# Nanobody mutations at the surface of a LIM domain protein

The target was a LIM zinc-binding domain-containing protein from Tylenchina, possibly a single domain of it. Its modelled site spanned helices, loops and a strand, combining cysteines and charged residues with a largely hydrophobic patch.

Target sequence: MNFSSGPRRKICYLCKQPIDVMAPKVEIQRQTVHKECFRCCICDEHLLPGYCAMDDGLCQIDFLFNHFGPLWFCHKHMMLGSGEKLEMLKQKMRNAGVNIA

Starting nanobody (VHH), 124 residues: EVQLVESGGGLVQPGGSLRLSCAASGRTFFIKIMGWYRQAPGKGRELVAGIRVLTDGTGYADSVKGRFTISRDNAKNTLYLQMNSLRPEDTAVYYCAFGESNGPFSLPGSFDYWGQGTLVTVSS

This is the structural model for those sequences.
Amino acid sequence: MNFSSGPRRKICYLCKQPIDVMAPKVEIQRQTVHKECFRCCICDEHLLPGYCAMDDGLCQIDFLFNHFGPLWFCHKHMMLGSGEKLEMLKQKMRNAGVNIA
Amino acid sequence: EVQLVESGGGLVQPGGSLRLSCAASGRTFFIKIMGWYRQAPGKGRELVAGIRVLTDGTGYADSVKGRFTISRDNAKNTLYLQMNSLRPEDTAVYYCAFGESNGPFSLPGSFDYWGQGTLVTVSS
Repeated sequence: MNFSSGPRRKICYLCKQPIDVMAPKVEIQRQTVHKECFRCCICDEHLLPGYCAMDDGLCQIDFLFNHFGPLWFCHKHMMLGSGEKLEMLKQKMRNAGVNIA
Repeated sequence: EVQLVESGGGLVQPGGSLRLSCAASGRTFFIKIMGWYRQAPGKGRELVAGIRVLTDGTGYADSVKGRFTISRDNAKNTLYLQMNSLRPEDTAVYYCAFGESNGPFSLPGSFDYWGQGTLVTVSS
């Protein structure tokens, strides 16, 4: 028997899937996300509140936002200038075979 | 519209190695995550390993860490699983899976396309 507890599960802001009540989660900027989804765009390191930053300027660039979503960076990478972060993200897209049009 | 075909399964003695391949065809442009799951007889499907396309970030089930390696060849749209130091407990049907959303590896719902599976049997 597949029993659902029927509780209101929060929806991960990043992946848009339900967060199981027992699953590790993080609250950031009044949003709830899976802990596993909350990762640096550059190095994929898990992010910790207080030790990360979003780059609002880069989030205005449609092709970046469409591919990465909200652009969060870990402690190391948040220290980079936005231009340097942009070039690193472009290179990651090229490495993944994503055409930057 | 993405089709996945696994290969490389077979019978191997404990301590042996196998390399699984997953060839993808179709519209793979939007794929964000890739992974391997396995299902042993009488058990549910479980994550083995996952990889994120844009960051190359990986994750592994604890039971396979240090023994299994996930990798991909972007040019060939191919996902690999190198399985070393195989144990009887690794016996299962192995499935590759691709997803268009960058969700957790451990949630099957993160994956939109699944292969038919390839059987790995580890027995003396």

All structures and binding effects described here were predicted by computation, and none was measured. Residues are numbered sequentially along each chain, not by an antibody scheme.

The starting design, which was the first running best, met the target mainly through its three binding loops, CDR1 to CDR3. All mutations were in the binder.

## 1. Positions 34 and 105

This variant had leucine in place of Met34, which made no stable target contact, and proline in place of Phe105, whose backbone hydrogen-bonded to target Glu36. It ranked far lower than the start and gave no reliable pose. Proline lacks a backbone amide hydrogen and may have broken that bond, although neither mutation was tested alone.

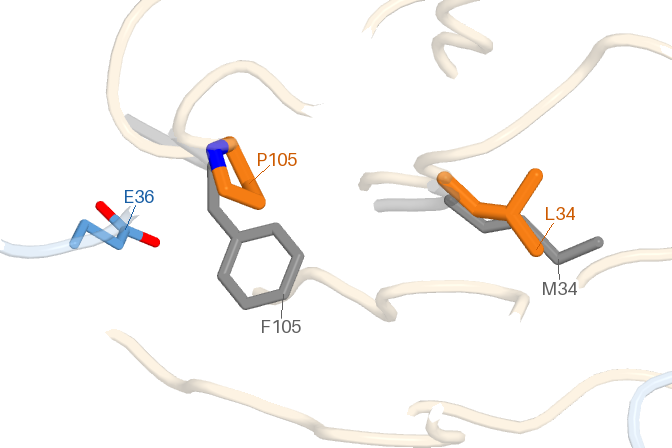
Proline in place of Phe105 and leucine in place of Met34, with target Glu36 (old side chains gray, new ones orange, target residues blue). Throughout, dashed lines are the polar contacts of just the one model drawn; the discussion ignores those that don't recur across predictions.

## 2. Positions 29, 52 and 55

Aspartate was put in place of both Phe29 and Arg52, and serine in place of Thr55. Phe29 had rested on target Val98, Arg52 had formed a salt bridge with target Glu36, and Thr55 had hydrogen-bonded to target Asp44. By the score, the variant was far inferior to the start, and its placement was uncertain. Reversing the charge at position 52 plausibly turned attraction to Glu36 into repulsion.

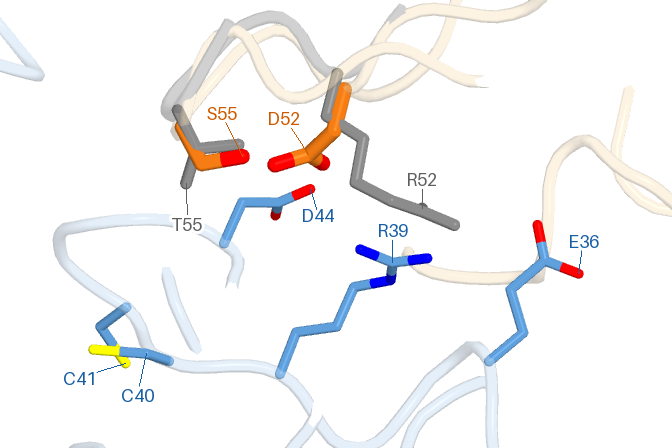
Aspartate in place of Arg52 and serine in place of Thr55, overlaid on the earlier pose near target Glu36, Arg39 and Asp44.

## 3. Positions 29, 57 and 105

Aspartate in place of Phe29 was combined with serine in place of Gly57 and leucine in place of Phe105. The old residues had, respectively, contacted target Val98, grazed Asp44 and bonded through the backbone to Glu36. The variant ranked lower than the start. No dependable pose emerged, but a charge beside the hydrophobic valine may have been unfavorable.

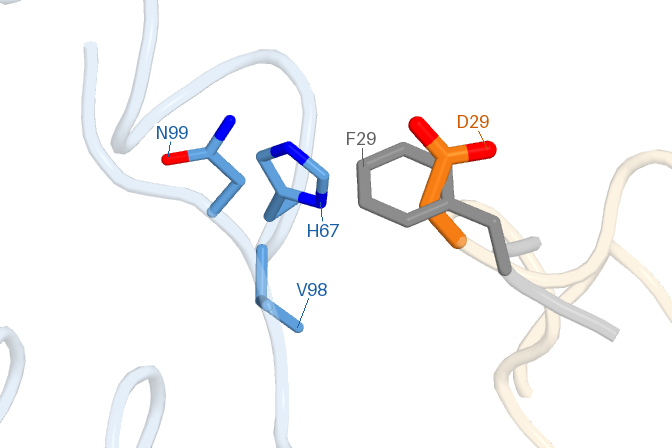
Aspartate in place of Phe29, with target His67, Val98 and Asn99.

## 4. Positions 52, 58 and 109

Here lysine stood in place of Arg52, the partner of target Glu36, with serine in place of Thr58 and leucine in place of Gly109. The latter two positions had only brushed target Asp44 and Gln17, respectively. This combination ranked far lower than the start and could not be placed with confidence. Lysine kept the charge, so arginine's reach and shape may have mattered, or the other mutations may have been responsible.

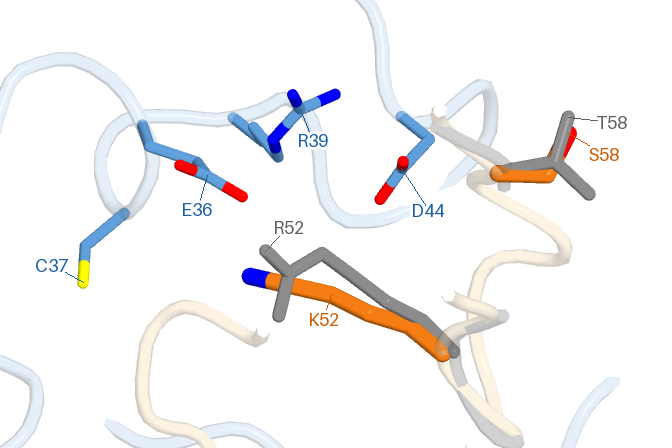
Lysine in place of Arg52 and serine in place of Thr58, overlaid on the earlier pose near target Glu36, Arg39 and Asp44.

## 5. Positions 57 and 104

The mutations were histidine in place of Gly57, close to target Asp44, and aspartate in place of Pro104, which lay against target His34, Glu36 and Cys37. The score marked the variant as far inferior to the start. Its pose was unresolved, though an acid facing Glu36 or added bulk at position 57 could have been costly.

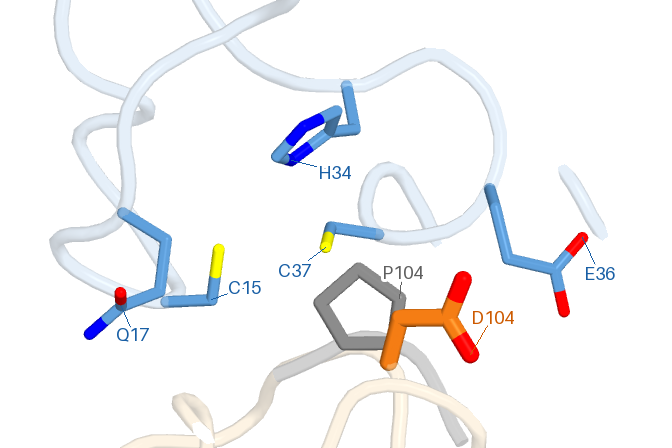
Aspartate in place of Pro104, with target His34, Glu36 and Cys37.

## 6. Positions 52 and 107

Asparagine in place of Arg52, which paired with target Glu36, accompanied alanine in place of Leu107, which skimmed target Gln17, Pro18 and His34. Against the start, the variant ranked far lower, with no convincing pose. Neutral asparagine cannot form a salt bridge, which probably contributed.

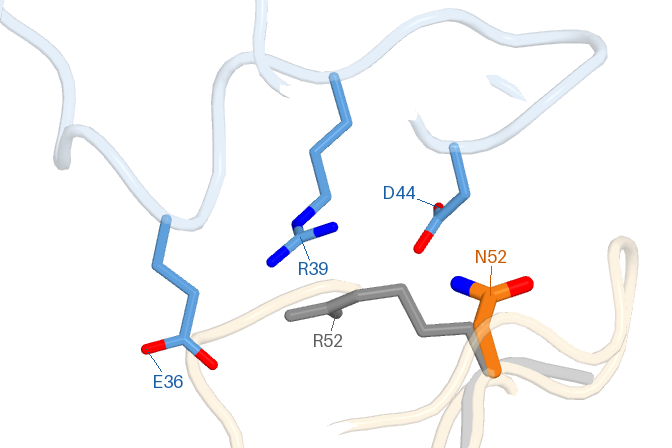
Asparagine in place of Arg52, overlaid on the earlier pose near target Glu36, Arg39 and Asp44.

## 7. Position 109

The sole mutation was serine in place of Gly109, a CDR3 residue in marginal contact with target Gln17. It ranked higher than the start and became the running best. Ser109 hydrogen-bonded to Gln17, suggesting that a small hydroxyl side chain suited the neighboring amide.

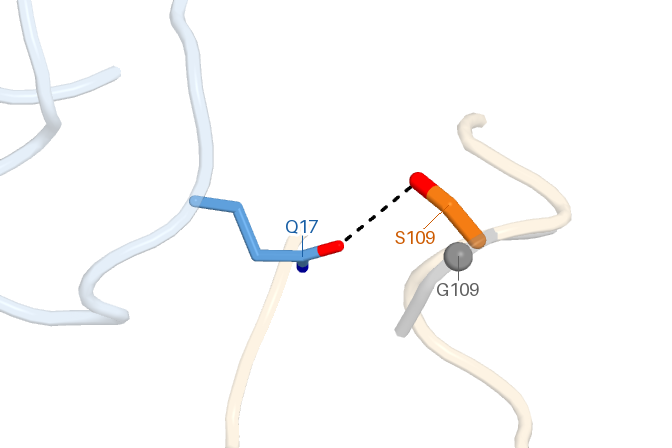
Serine in place of Gly109, with target Gln17.

## 8. Positions 29 and 54

This variant added methionine in place of Phe29, then touching target His67 and Val98, and isoleucine in place of Leu54, which sat against target His67, Phe68 and Met93. It was superior to the running best by the score, and both mutations were carried forward. Ile54 kept those contacts and also reached Val98, whereas Met29 only grazed target Gly97 and Val98. Isoleucine's branching may have fitted the hydrophobic patch better, but the two effects were not separated.

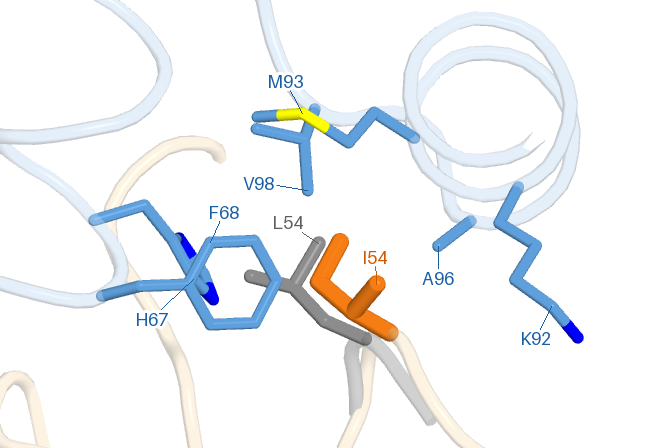
Isoleucine in place of Leu54, with target His67, Phe68, Met93 and Val98.

## 9. Position 55

Asparagine was introduced in place of Thr55, a CDR2 residue that lay against target Asp44 and hydrogen-bonded to it. The variant ranked far lower than the running best and had no trustworthy pose. Since asparagine can also donate hydrogen bonds, threonine's shape and hydroxyl position probably mattered more than polarity alone.

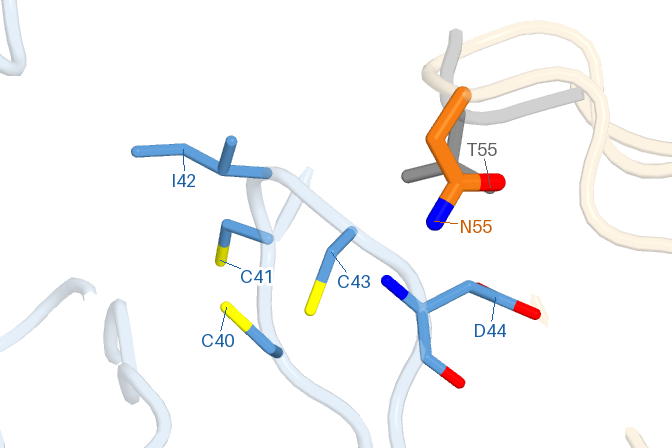
Asparagine in place of Thr55, overlaid on the earlier pose near target Cys41 and Asp44.

## 10. Positions 54, 106 and 107

Leucine in place of Ile54, on the hydrophobic patch, came with lysine in place of Ser106 and alanine in place of Leu107, which had lightly touched target Glu36 and His34, respectively. The result was far inferior to the running best by the score.

Leu54 did not reach target Val98, Lys106 merely grazed Glu36, and Ala107 made no lasting contact. Binder Lys32 also lost its contacts with target Asn66 and His67, and binder Ser109 its bond to target Gln17. These scattered losses suggested that several loops had shifted.

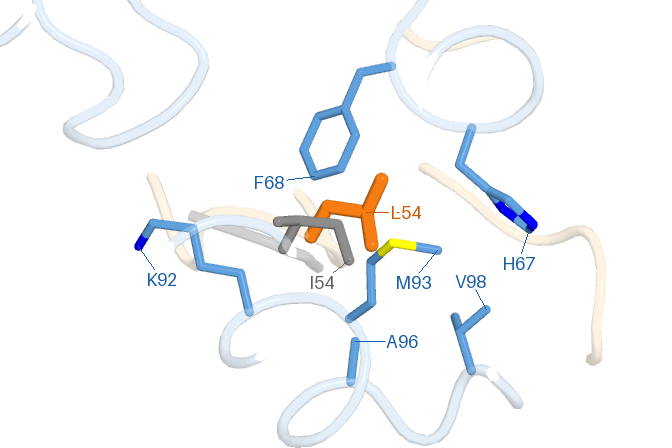
Leucine in place of Ile54, with target His67, Phe68, Met93 and Val98.

## 11. Position 103

Leucine was tested in place of Gly103, a CDR3 residue that brushed target Cys15, Gln17 and Cys37. It ranked far lower than the running best, and the complex was poorly defined. With binder Pro104 next door, the loop may have been too rigid to accommodate a bulky side chain.

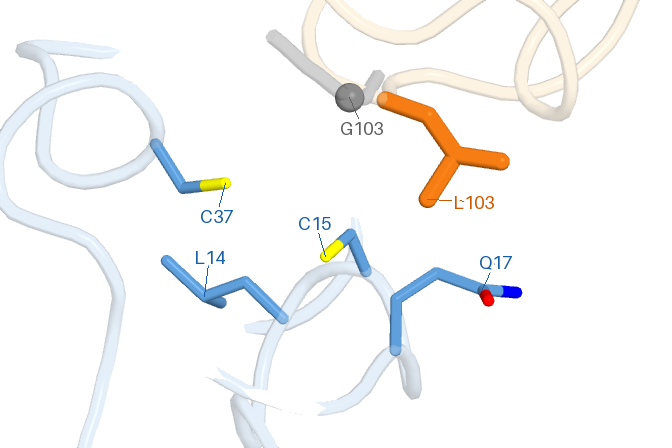
Leucine in place of Gly103, with target Cys15, Gln17 and Cys37.

## 12. Positions 32, 52 and 109

This variant carried leucine in place of Lys32, lysine in place of Arg52 and glutamine in place of Ser109. Lys32 had touched target His67 and bonded to the backbone of target Asn66, while the other two had engaged target Glu36 and Gln17, respectively. By the score it was far inferior to the running best. No reliable pose was found, and any of the three altered polar interactions could have contributed.

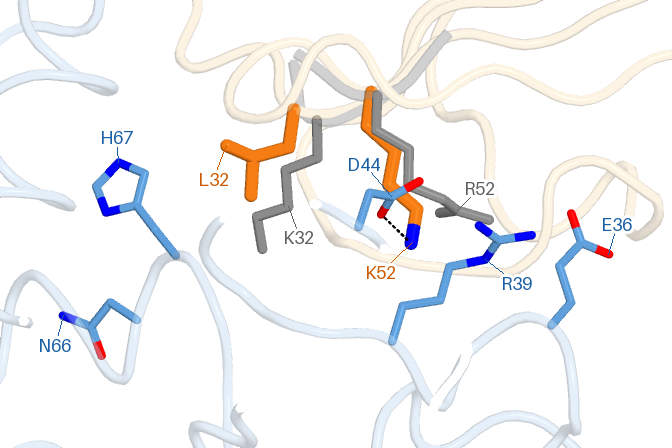
Lysine in place of Arg52 and leucine in place of Lys32, with target Glu36, Asn66 and His67.

## 13. Positions 101, 103 and 104

CDR3 received threonine in place of Ser101, leucine in place of Gly103 and histidine in place of Pro104. Ser101 had no persistent contact, Gly103 had grazed target Cys15, Gln17 and Cys37, and Pro104 had rested on target His34, Glu36 and Cys37. The variant ranked far higher and replaced the running best.

Leu103 lay against target Phe68. His104 kept proline's contacts, added target Cys15 and hydrogen-bonded to His34, while Thr101 stayed free of steady contact. Binder Met29 and Phe30 gained contacts with target Asn99, as did binder Arg52 with target Asp44, although binder Phe105 and Ser110 each lost a hydrogen bond. Because Leu103 alone had ranked far lower, its effect appeared to depend on its neighbors; removing proline perhaps let it turn toward Phe68.

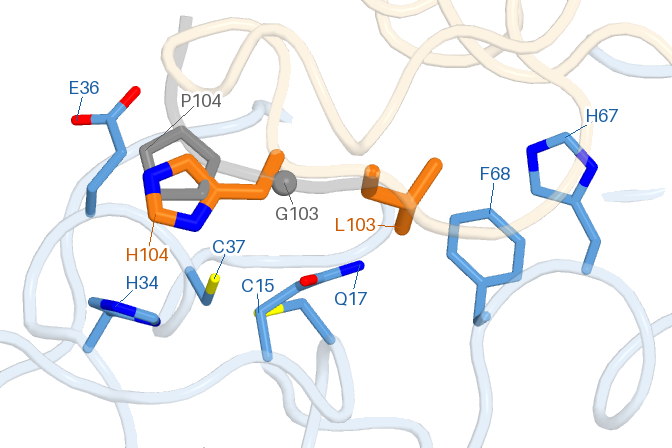
Histidine in place of Pro104 and leucine in place of Gly103, with target Cys15, His34, Glu36 and Phe68.

## 14. Positions 103 and 104

Tyrosine in place of Leu103, which contacted target Phe68, was paired with asparagine in place of His104, which contacted target Cys15, His34, Glu36 and Cys37. The pair ranked far lower than the running best.

Tyr103 retained Phe68 and hydrogen-bonded to target His67. Asn104 still bonded to His34 but packed only against Cys15 and Cys37. Binder Arg52, Thr55 and Arg72 each lost an interaction. The added hydrogen bond apparently did not offset poorer packing.

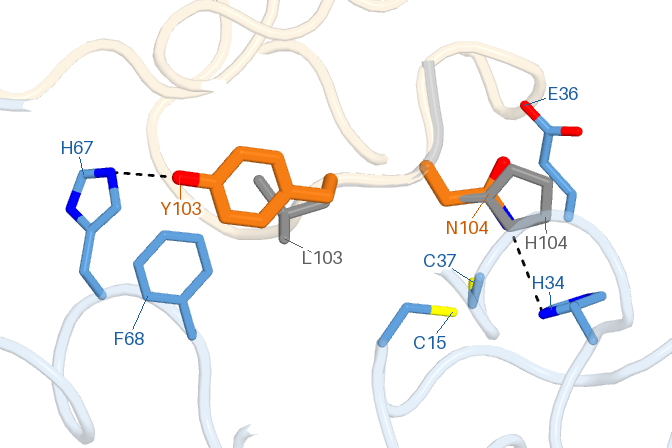
Asparagine in place of His104 and tyrosine in place of Leu103, with target His34, Glu36, His67 and Phe68.

## 15. Position 54

Phenylalanine was put in place of Ile54, which touched target His67, Phe68, Lys92, Met93 and Val98. The score rated it far inferior to the running best. The ring stayed on the patch, exchanging target Lys92 for Ala96. Binder Phe30 and Ser110 gained contacts, but binder Met29 and Phe30 lost their hold on target Asn99, suggesting that the larger side chain displaced CDR1.

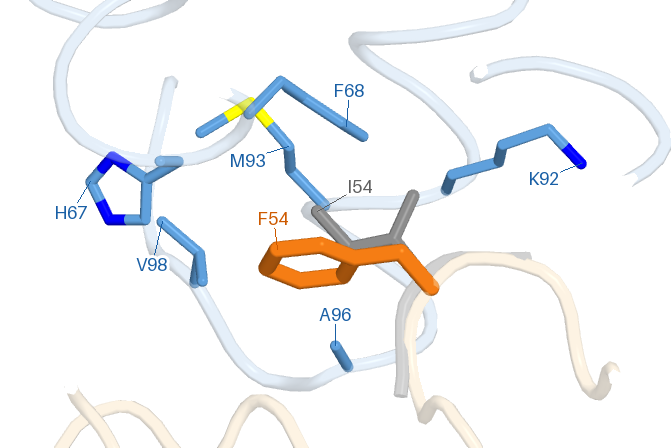
Phenylalanine in place of Ile54, with target Phe68, Lys92, Met93 and Ala96.

## 16. Positions 29 and 57

This variant had phenylalanine in place of Met29, which shared a backbone hydrogen bond with target Asn99, and leucine in place of Gly57, which skimmed target Asp44. It ranked far lower than the running best, and without a credible pose the contacts could not explain why. Every variant replacing Gly57 ranked lower, hinting that CDR2 needed its flexibility, though each carried other mutations.

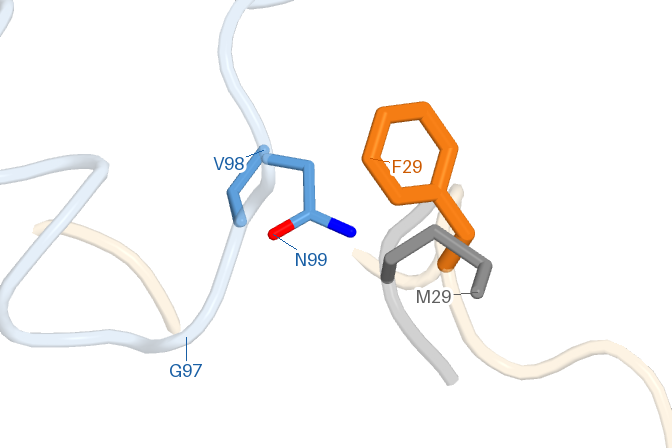
Phenylalanine in place of Met29, with target Gly97, Val98 and Asn99.

## The resulting design

Variant 13 was the overall best and ranked far higher than the start. Its changed residues were Met29, Ile54, Thr101, Leu103, His104 and Ser109.

Final sequence: EVQLVESGGGLVQPGGSLRLSCAASGRTMFIKIMGWYRQAPGKGRELVAGIRVITDGTGYADSVKGRFTISRDNAKNTLYLQMNSLRPEDTAVYYCAFGETNLHFSLPSSFDYWGQGTLVTVSS

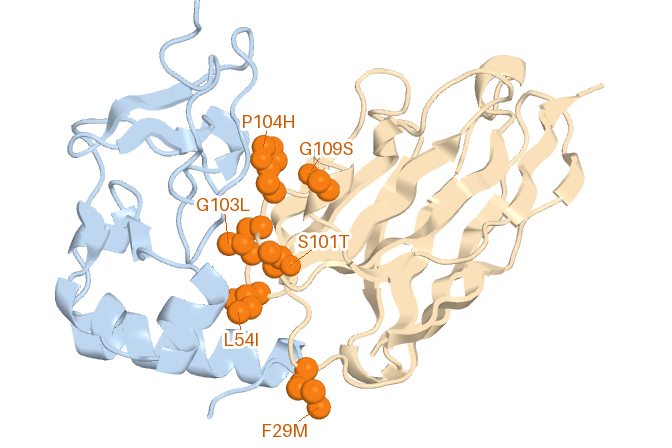
The final complex, with the target pale blue, the binder pale orange and side chains differing from the start as orange spheres.

## What the predictions favored

In CDR2, the predictions favored Arg52 bridging target Glu36 and Asp44, the small hydroxyl side chain of Thr55 at Asp44, and branched, aliphatic Ile54 on the hydrophobic patch. In CDR3, they favored hydrophobic Leu103 on target Phe68 together with the polar ring of His104 at target His34, and small, polar Ser109 at target Gln17. Binder Met29, Phe30 and Lys32 supported the modelled interface, as did framework Arg72 and Asn74, which bonded to the target backbone.

Single mutations argued against phenylalanine at 54, asparagine at 55, and leucine at 103 without the neighboring changes. Combined mutations argued, less directly, against replacing Arg52 or Gly57, placing acids at 29 or 104, and putting proline at 105.